Q: The target is a FeoA family protein from Tepidibacter: MQTTLKDLDIEKKCIVIGLLNDGISRRRMLDLGIVPGALIEGIRKSPLGEPKLYKIKGALIALRKEETVNILVKIVEK

The starting binder is a nanobody: QVQLVESGGGLVQAGGSLRLSCAASGSISSIGKNGWYRQAPGKQRELVATINSFGDTGYADSVKGRFTISRDNAKNTVYLQMNSLKPEDTAVYYCRHIELRNLRLYDYWGQGTQVTVSS

The predicted pose of the binder on its target:
Amino acid sequence: MQTTLKDLDIEKKCIVIGLLNDGISRRRMLDLGIVPGALIEGIRKSPLGEPKLYKIKGALIALRKEETVNILVKIVEK
Amino acid sequence: QVQLVESGGGLVQAGGSLRLSCAASGSISSIGKNGWYRQAPGKQRELVATINSFGDTGYADSVKGRFTISRDNAKNTVYLQMNSLKPEDTAVYYCRHIELRNLRLYDYWGQGTQVTVSS
């Protein structure tokens, strides 16, 4: 169902629906390839739980909760 | 169409408290976020606090521990509780609502409310 990237579990995938980011943060997300239709996979989290590591367009990107709560996704089942 | 109306601003002594309200009218999407921004004279508008439809909050470092954002969904109203106010908090405070509707991002701003903190 629809949620934010914050809730994507490790080894799960999601499809980006849209971004609530604005300003510099929005530009940074777009530059990382985080656009509607993009596939994102949760890879791992740091020992403290943040940031989390995601695979986006073949790159490993660390994102913090402050960023991922603005990235709307649909979890890919199976 | 959404209209946002801020209230609760005014003059307060340093150390005091104020509670800002942002009432939204019109049709509101269930997916979005709200924020409070402020702009002091001669400075750029800066983010103060955010809350999304899932209850996640965020704060600027300068206000952490002193300000609290909350939402009353029944009243379509977002609040900013401002405690331990400092003269540096003096600014016009703007309410913002961003929502995703039909794959499009809609961005709404209120008119602003003045907060003045005297030393």

How does it sit on the target?

A: Every structure and binding outcome here comes from computation, not measurement. Numbering runs sequentially along each chain.

In the nanobody's CDR1, Ile31 rests on target Leu72, while Lys33 lies against target Leu20 and hydrogen-bonds to its backbone and to target Asn70. In CDR2, Asn52 hydrogen-bonds to the backbone of target Val69, Phe54 covers target Thr3 and Thr4, and Asp56 meets target Val69 and Lys6, forming a salt bridge with the latter. In CDR3, Arg96 forms a salt bridge with target Asp22, Leu100 touches target Leu72, and Leu105 touches target Leu20.

Q: What does p.Leu105Thr do to that contact with target Leu20?

A: The modelled interaction is about as strong as before, so the edit is not kept. Thr105 hydrogen-bonds to the backbone of target Leu19, which may offset the lost nonpolar contact.

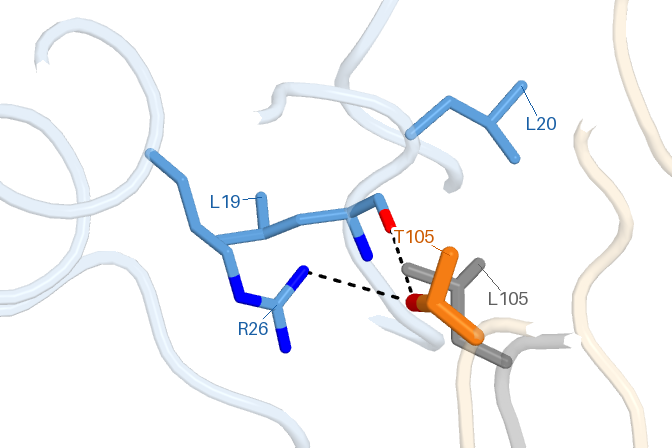
Close-up of p.Leu105Thr, with the old side chain gray, the new one orange, and target Leu19, Leu20 and Arg26 blue. The close-ups each come from a single predicted structure, whose polar contacts are dashed; the text counts only contacts that most of the models share.

Q: And p.Leu105Val, a shorter nonpolar residue in the same place?

A: It performs much like the start in silico, and leucine stays. Val105 cannot be placed reliably, so contacts do not explain the tolerance.

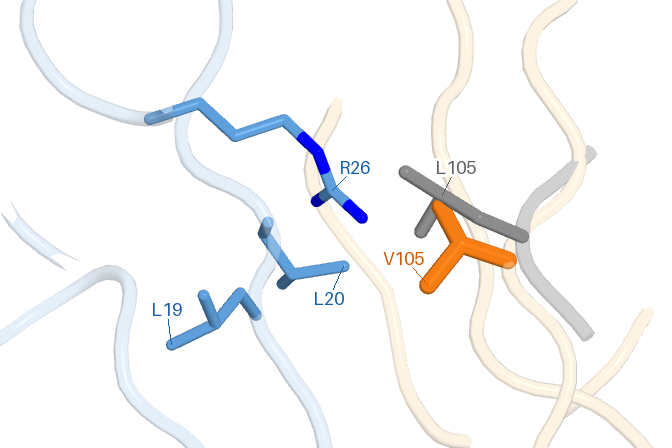
The edit p.Leu105Val beside target Leu19, Leu20 and Arg26.

Q: Lys33 hydrogen-bonds to target Leu20 and Asn70. What about p.Lys33Thr?

A: It is expected to hurt and is dropped. The new geometry is uncertain, but threonine is probably too short to reach lysine's partners.

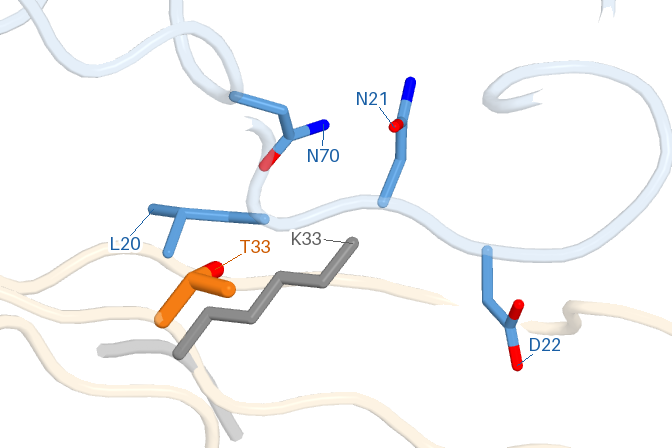
The edit p.Lys33Thr with target Leu20, Asn21, Asp22 and Asn70.

Q: Gly32 in CDR1 grazes target Leu20, Asn52 bonds to target Val69, and Leu100 meets target Leu72. How do p.Gly32Leu, p.Asn52Ile and p.Leu100Arg fare together?

A: The design underperforms the start in silico, and its contacts are unclear. Isoleucine cannot make asparagine's side-chain hydrogen bond, though any of the edits could be responsible.

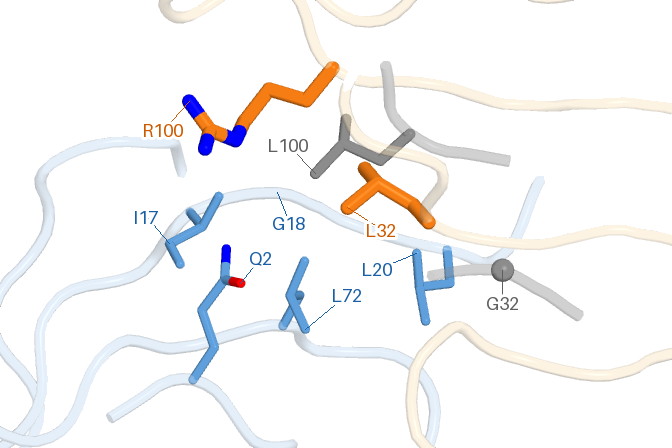
The edits p.Leu100Arg and p.Gly32Leu with target Gln2, Ile17, Gly18, Leu20 and Leu72.

Q: What about p.Asn52Gly, p.Arg96Tyr and p.Ile98Met, which alter the bond to target Val69, the bridge to target Asp22 and a faint CDR3 contact with target Leu20?

A: The modelled interface deteriorates, so none is kept. With no dependable geometry, the loss of polar partners is only a plausible cause.

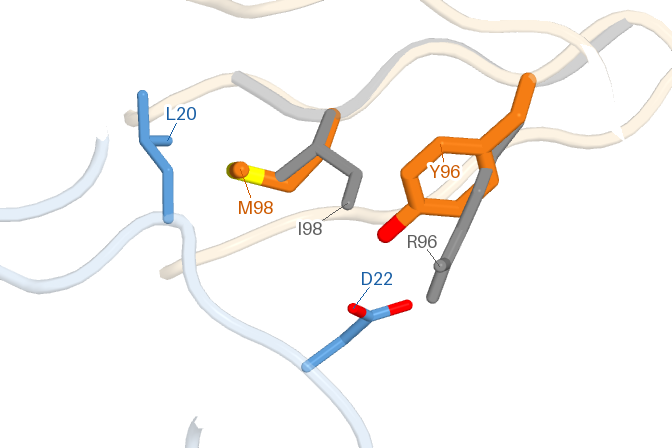
The edits p.Ile98Met and p.Arg96Tyr, overlaid on the earlier pose, with target Leu20 and Asp22.

Q: Suppose p.Lys33Ser, p.Phe54Gln and p.Leu100Trp replace the residues facing target Leu20 and Asn70, Thr3 and Thr4, and Leu72?

A: That is predicted to destabilize the complex relative to the start. Where the side chains settle is unclear, but shortening Lys33 again accompanies a loss, here alongside other possible causes.

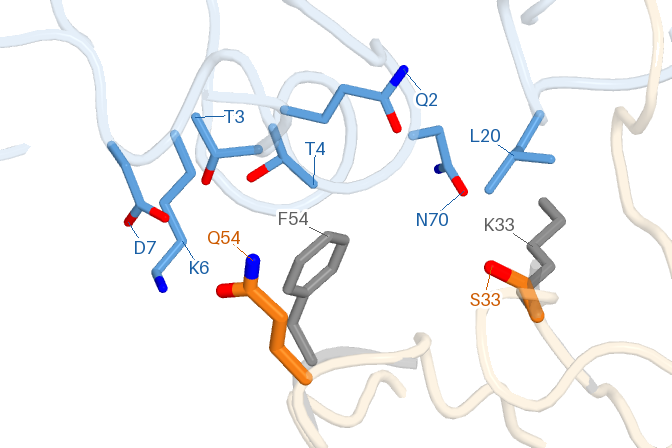
The edits p.Lys33Ser and p.Phe54Gln, overlaid on the earlier pose, near target Thr3, Thr4, Leu20 and Asn70.

Q: And p.Gly32Lys, p.Phe54Tyr and p.Asp56Trp, at the positions by target Leu20, the target threonines and target Lys6?

A: The modelled interaction gets weaker, leaving the start as the best design so far. All these residues grow, so crowding is possible, although no reliable arrangement confirms it.

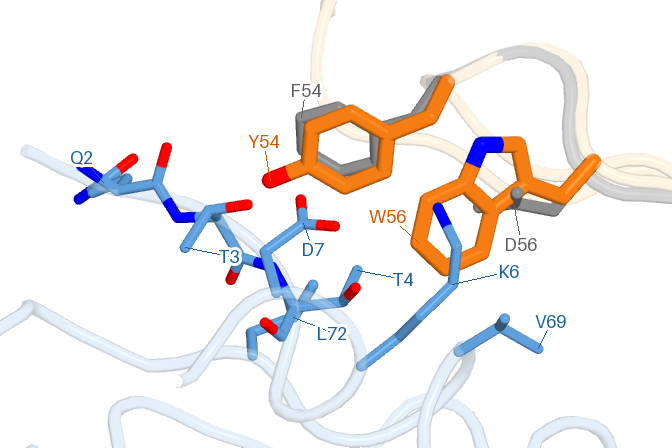
The edits p.Phe54Tyr and p.Asp56Trp, overlaid on the earlier pose, near target Thr3, Thr4, Lys6 and Val69.

Q: Gly58 in CDR2 has no consistent contact with the target. What does p.Gly58Val do?

A: It is expected to help, and this becomes the best design so far. Val58 rests against target Glu66, and the backbone of nanobody Thr57 gains a hydrogen bond to target Lys65. Valine probably fills unused space and may steady the backbone.

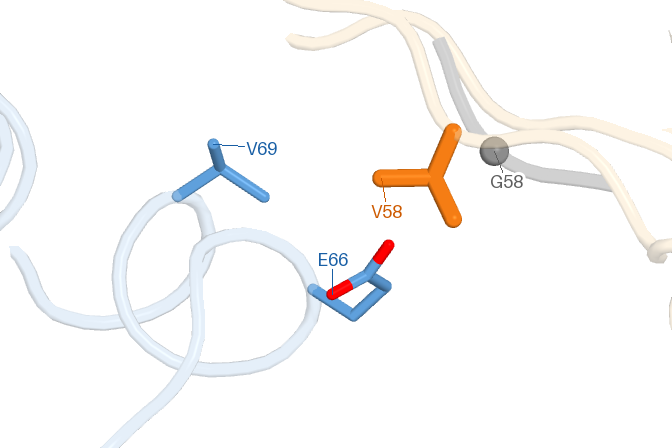
The edit p.Gly58Val with target Glu66 and Val69.

Q: Building on that, what of p.Lys33Leu, p.Asp56Glu and p.Arg96Tyr, affecting the bonds to target Leu20 and Asn70 and the bridges to target Lys6 and Asp22?

A: The modelled interface deteriorates sharply, and the edits are discarded. Their contacts are unresolved. Glutamate preserves its position's charge, so losing the positive Lys33 and Arg96 seems the likelier cause.

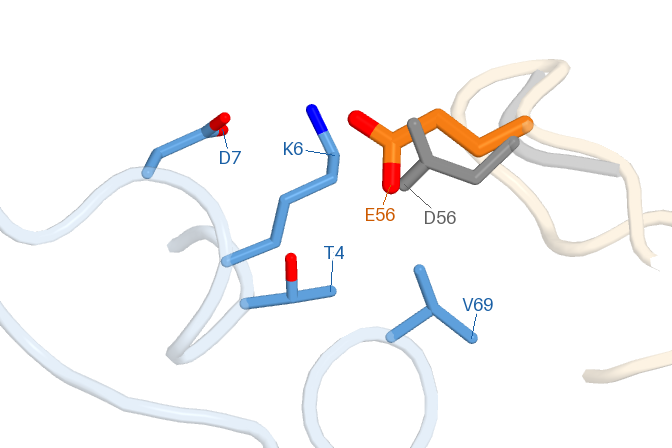
The edit p.Asp56Glu, overlaid on the earlier pose, with target Thr4, Lys6, Asp7 and Val69.

Q: Asn52 bonds to target Val69, Phe54 now spans target Gln2 to Thr4, and Val58 meets target Glu66. What about p.Asn52Met, p.Phe54Thr and p.Val58Ser?

A: The design greatly underperforms the best so far in silico. No trustworthy placement emerges, but giving up an amide, an aromatic ring and the helpful valine may undermine CDR2's fit.

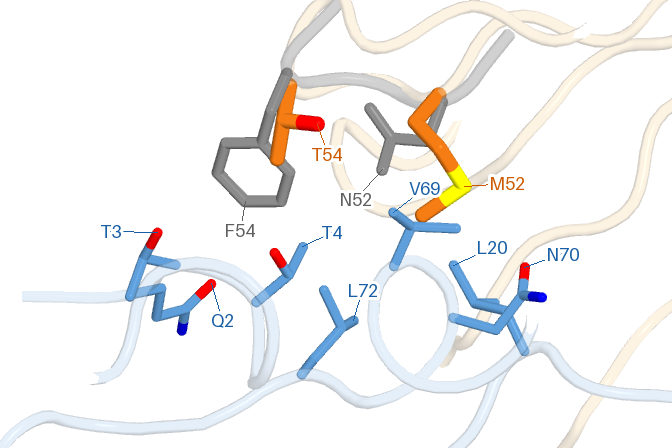
The edits p.Phe54Thr and p.Asn52Met near target Gln2, Thr3, Thr4, Val69 and Asn70.

Q: Asp56 pairs with target Lys6; in CDR3, Leu103 touches target Pro36 and Leu105 touches target Leu20 and Arg26. How do p.Asp56Gly, p.Leu103Tyr and p.Leu105Gly fare?

A: They are predicted to destabilize the complex severely and are not kept. The resulting contacts are uncertain. Glycine at 105 may leave a gap, or tyrosine may fit poorly at 103.

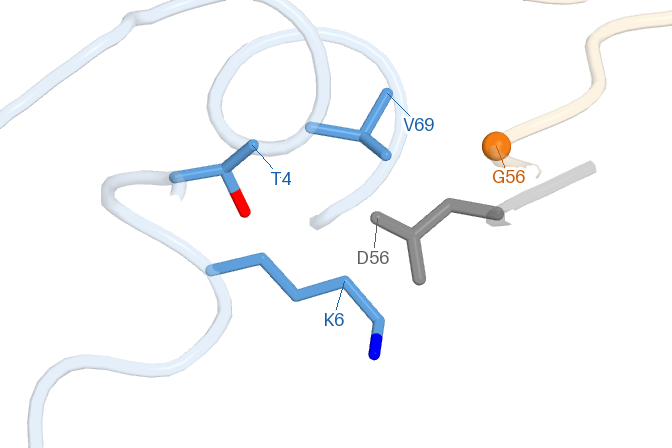
The edit p.Asp56Gly with target Thr4, Lys6 and Val69.

Q: What if the same positions take p.Asp56Gly, p.Leu103Ile and p.Leu105Gln?

A: Predicted binding is about level with the best design so far, which stays. Gly56 only brushes target Val69, Ile103 keeps target Pro36, and Gln105 lies against target Arg26 while hydrogen-bonding to the backbones of target Leu19 and Asn21.

Elsewhere, Lys33 trades target Asn70 for a salt bridge with target Asp22, Asn52 picks up target Asn70, Ile98 meets target Asp22, and Thr57 loses its bond. These shifts may balance out, and they suggest that the bridge to target Lys6 is dispensable.

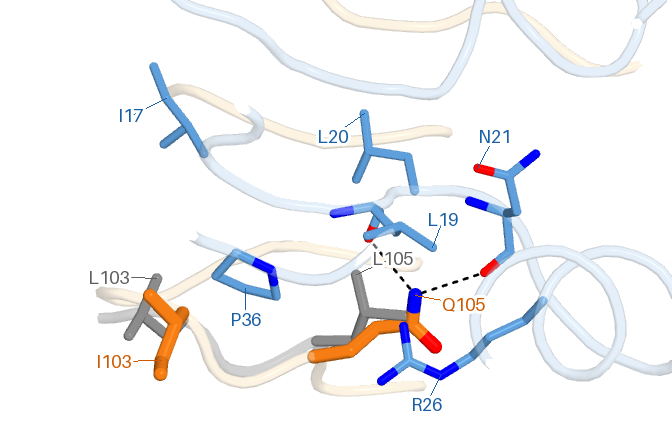
The edits p.Leu105Gln and p.Leu103Ile near target Leu19, Asn21, Arg26 and Pro36.

Q: What does p.Arg96Leu do alone, at the salt bridge with target Asp22?

A: The modelled interaction gets weaker, so arginine stays. Leu96 scarcely reaches target Asp22, and Thr57 loses its bond. Nanobody Tyr37 hydrogen-bonds to that aspartate and Leu105 gains target Leu19, but these apparently cannot replace the charge pair.

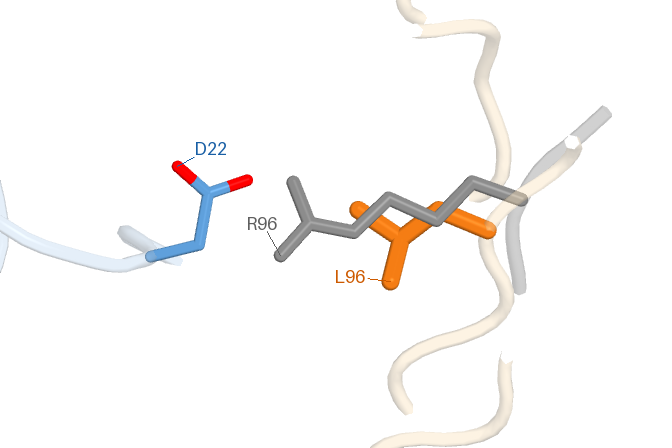
The edit p.Arg96Leu with target Asp22.

Q: And p.Phe54His, p.Arg96Tyr and p.Leu103Phe, where the old residues meet target Gln2 to Thr4, Asp22 and Pro36?

A: They are expected to hurt a great deal and are dropped. Their positions cannot be pinned down. Losing Arg96 probably contributes, as it does with leucine, but the other edits may add to the cost.

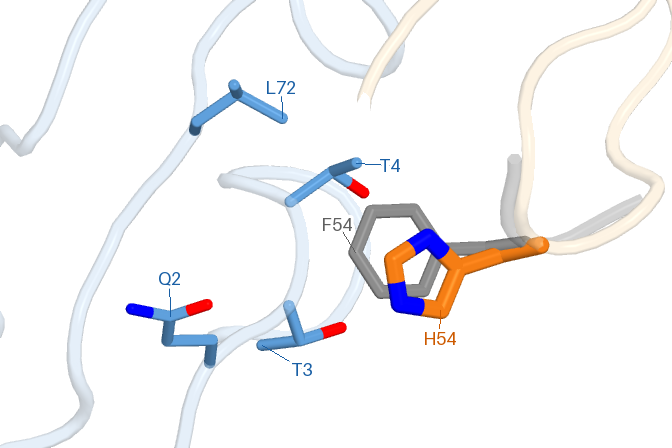
The edit p.Phe54His, overlaid on the earlier pose, with target Gln2, Thr3, Thr4 and Leu72.

Q: Gly32 just skims target Leu20. What about p.Gly32Asn?

A: It makes little difference in silico and is not adopted. Asn32 is similarly peripheral. Lys33 and Ile98 engage target Asp22 while Phe54 loses target Gln2, apparently with no net benefit.

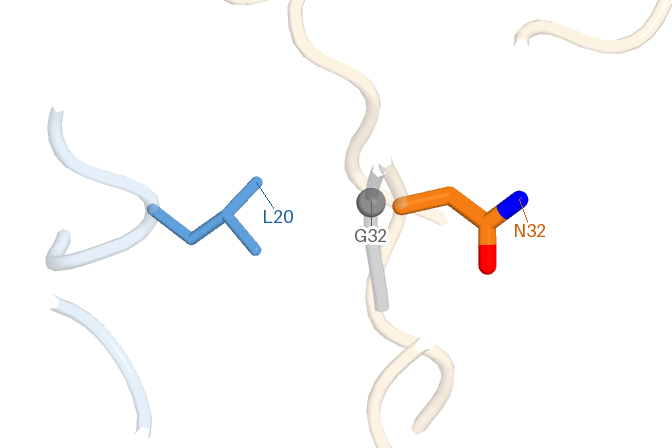
The edit p.Gly32Asn with target Leu20.

Q: What happens when p.Ile31Tyr, over target Leu72, joins p.Gly32Asn and p.Asp56Gly, by target Leu20 and Lys6?

A: The modelled interface improves, and all three join Val58 in the best design so far. Tyr31 keeps target Leu72 and adds a hydrogen bond to target Gln2, while Asn32 and Gly56 make only glancing contact. Lys33 and Ile98 engage target Asp22, and Asn52 takes over target Asn70 from Lys33. Phe54 loses target Gln2, and Thr57 loses its bond.

Tyrosine's ring and hydroxyl plausibly suit this mixed nonpolar and polar patch, but no design isolates that edit.

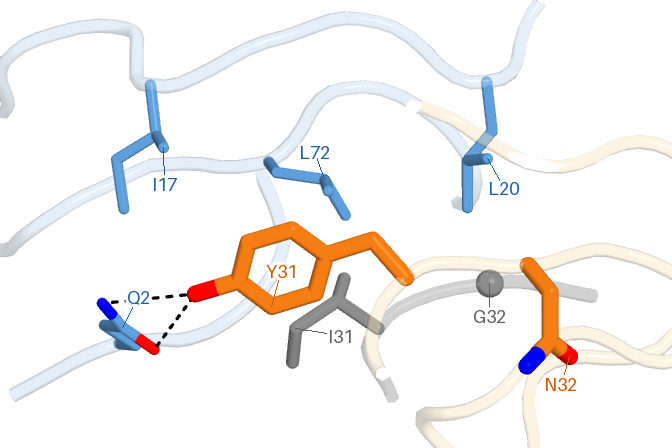
The edits p.Ile31Tyr and p.Gly32Asn with target Gln2, Ile17, Leu20 and Leu72.

Q: In CDR3, Leu103 touches target Pro36, while Glu99 and Asp107 have no lasting target partners. What do p.Glu99Gln, p.Leu103Gly and p.Asp107Ser do?

A: The design outperforms the best so far in silico, and the edits are kept. Gly103 hydrogen-bonds through its backbone to target Arg26, perhaps because glycine lets the loop bend differently. Gln99 and Ser107 still lack regular contacts. Removing negative charge might also matter, but the contributions cannot be separated.

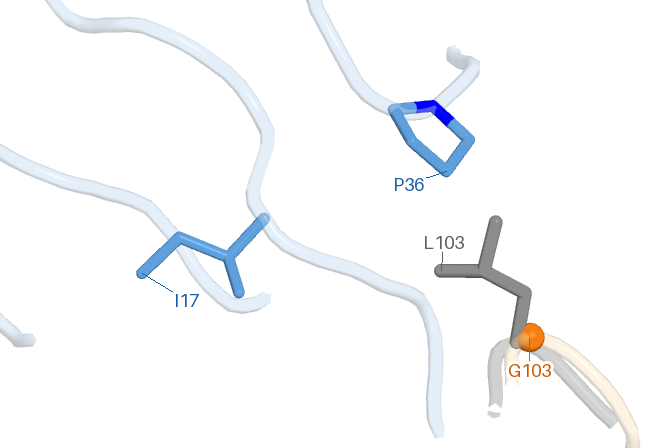
The edit p.Leu103Gly with target Ile17 and Pro36.

Q: Which design is best overall?

A: It has this sequence: QVQLVESGGGLVQAGGSLRLSCAASGSISSYNKNGWYRQAPGKQRELVATINSFGGTVYADSVKGRFTISRDNAKNTVYLQMNSLKPEDTAVYYCRHIQLRNGRLYSYWGQGTQVTVSS

It carries p.Ile31Tyr, p.Gly32Asn, p.Asp56Gly, p.Gly58Val, p.Glu99Gln, p.Leu103Gly and p.Asp107Ser. It far outperforms the start in silico, with moderate confidence in the predicted interface.

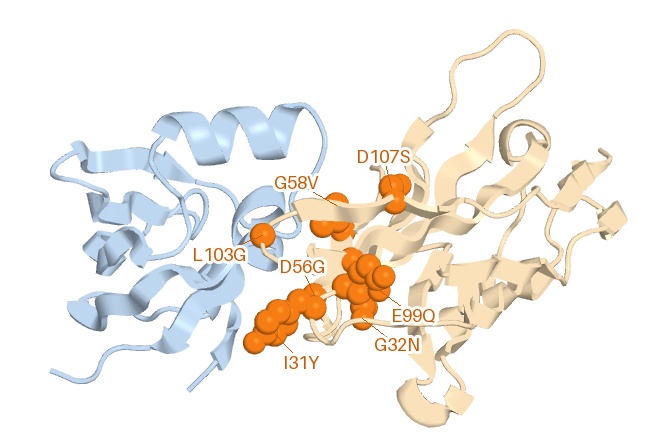
The whole final complex, with the target pale blue, the binder pale orange and side chains that differ from the start as orange spheres.

Q: What does this target want from a binder?

A: The predictions favor long, positive side chains around target Asp22. Both Arg96 and Lys33 pair with it, and Lys33 also bonds to the backbone of target Leu20. They favor a compact nonpolar residue at 58, against target Glu66. Single edits support each of these positions.

With less direct support, they favor aromatics at 31 and 54 over target Gln2 to Thr4 and Leu72, an amide at 52 for target Val69 and Asn70, and glycine at 103 near target Arg26. Ile98 and Leu100 add contact with target Asp22 and Gly18, respectively. Position 105 tolerates leucine, valine, threonine or, in combination, glutamine, and Asp56 can be spared.

The predictions argue against shortening Lys33 or removing Arg96's charge. Replacing Asn52, Phe54 or Leu100, or cutting 105 down to glycine, also looks risky, though that evidence comes only from combined edits.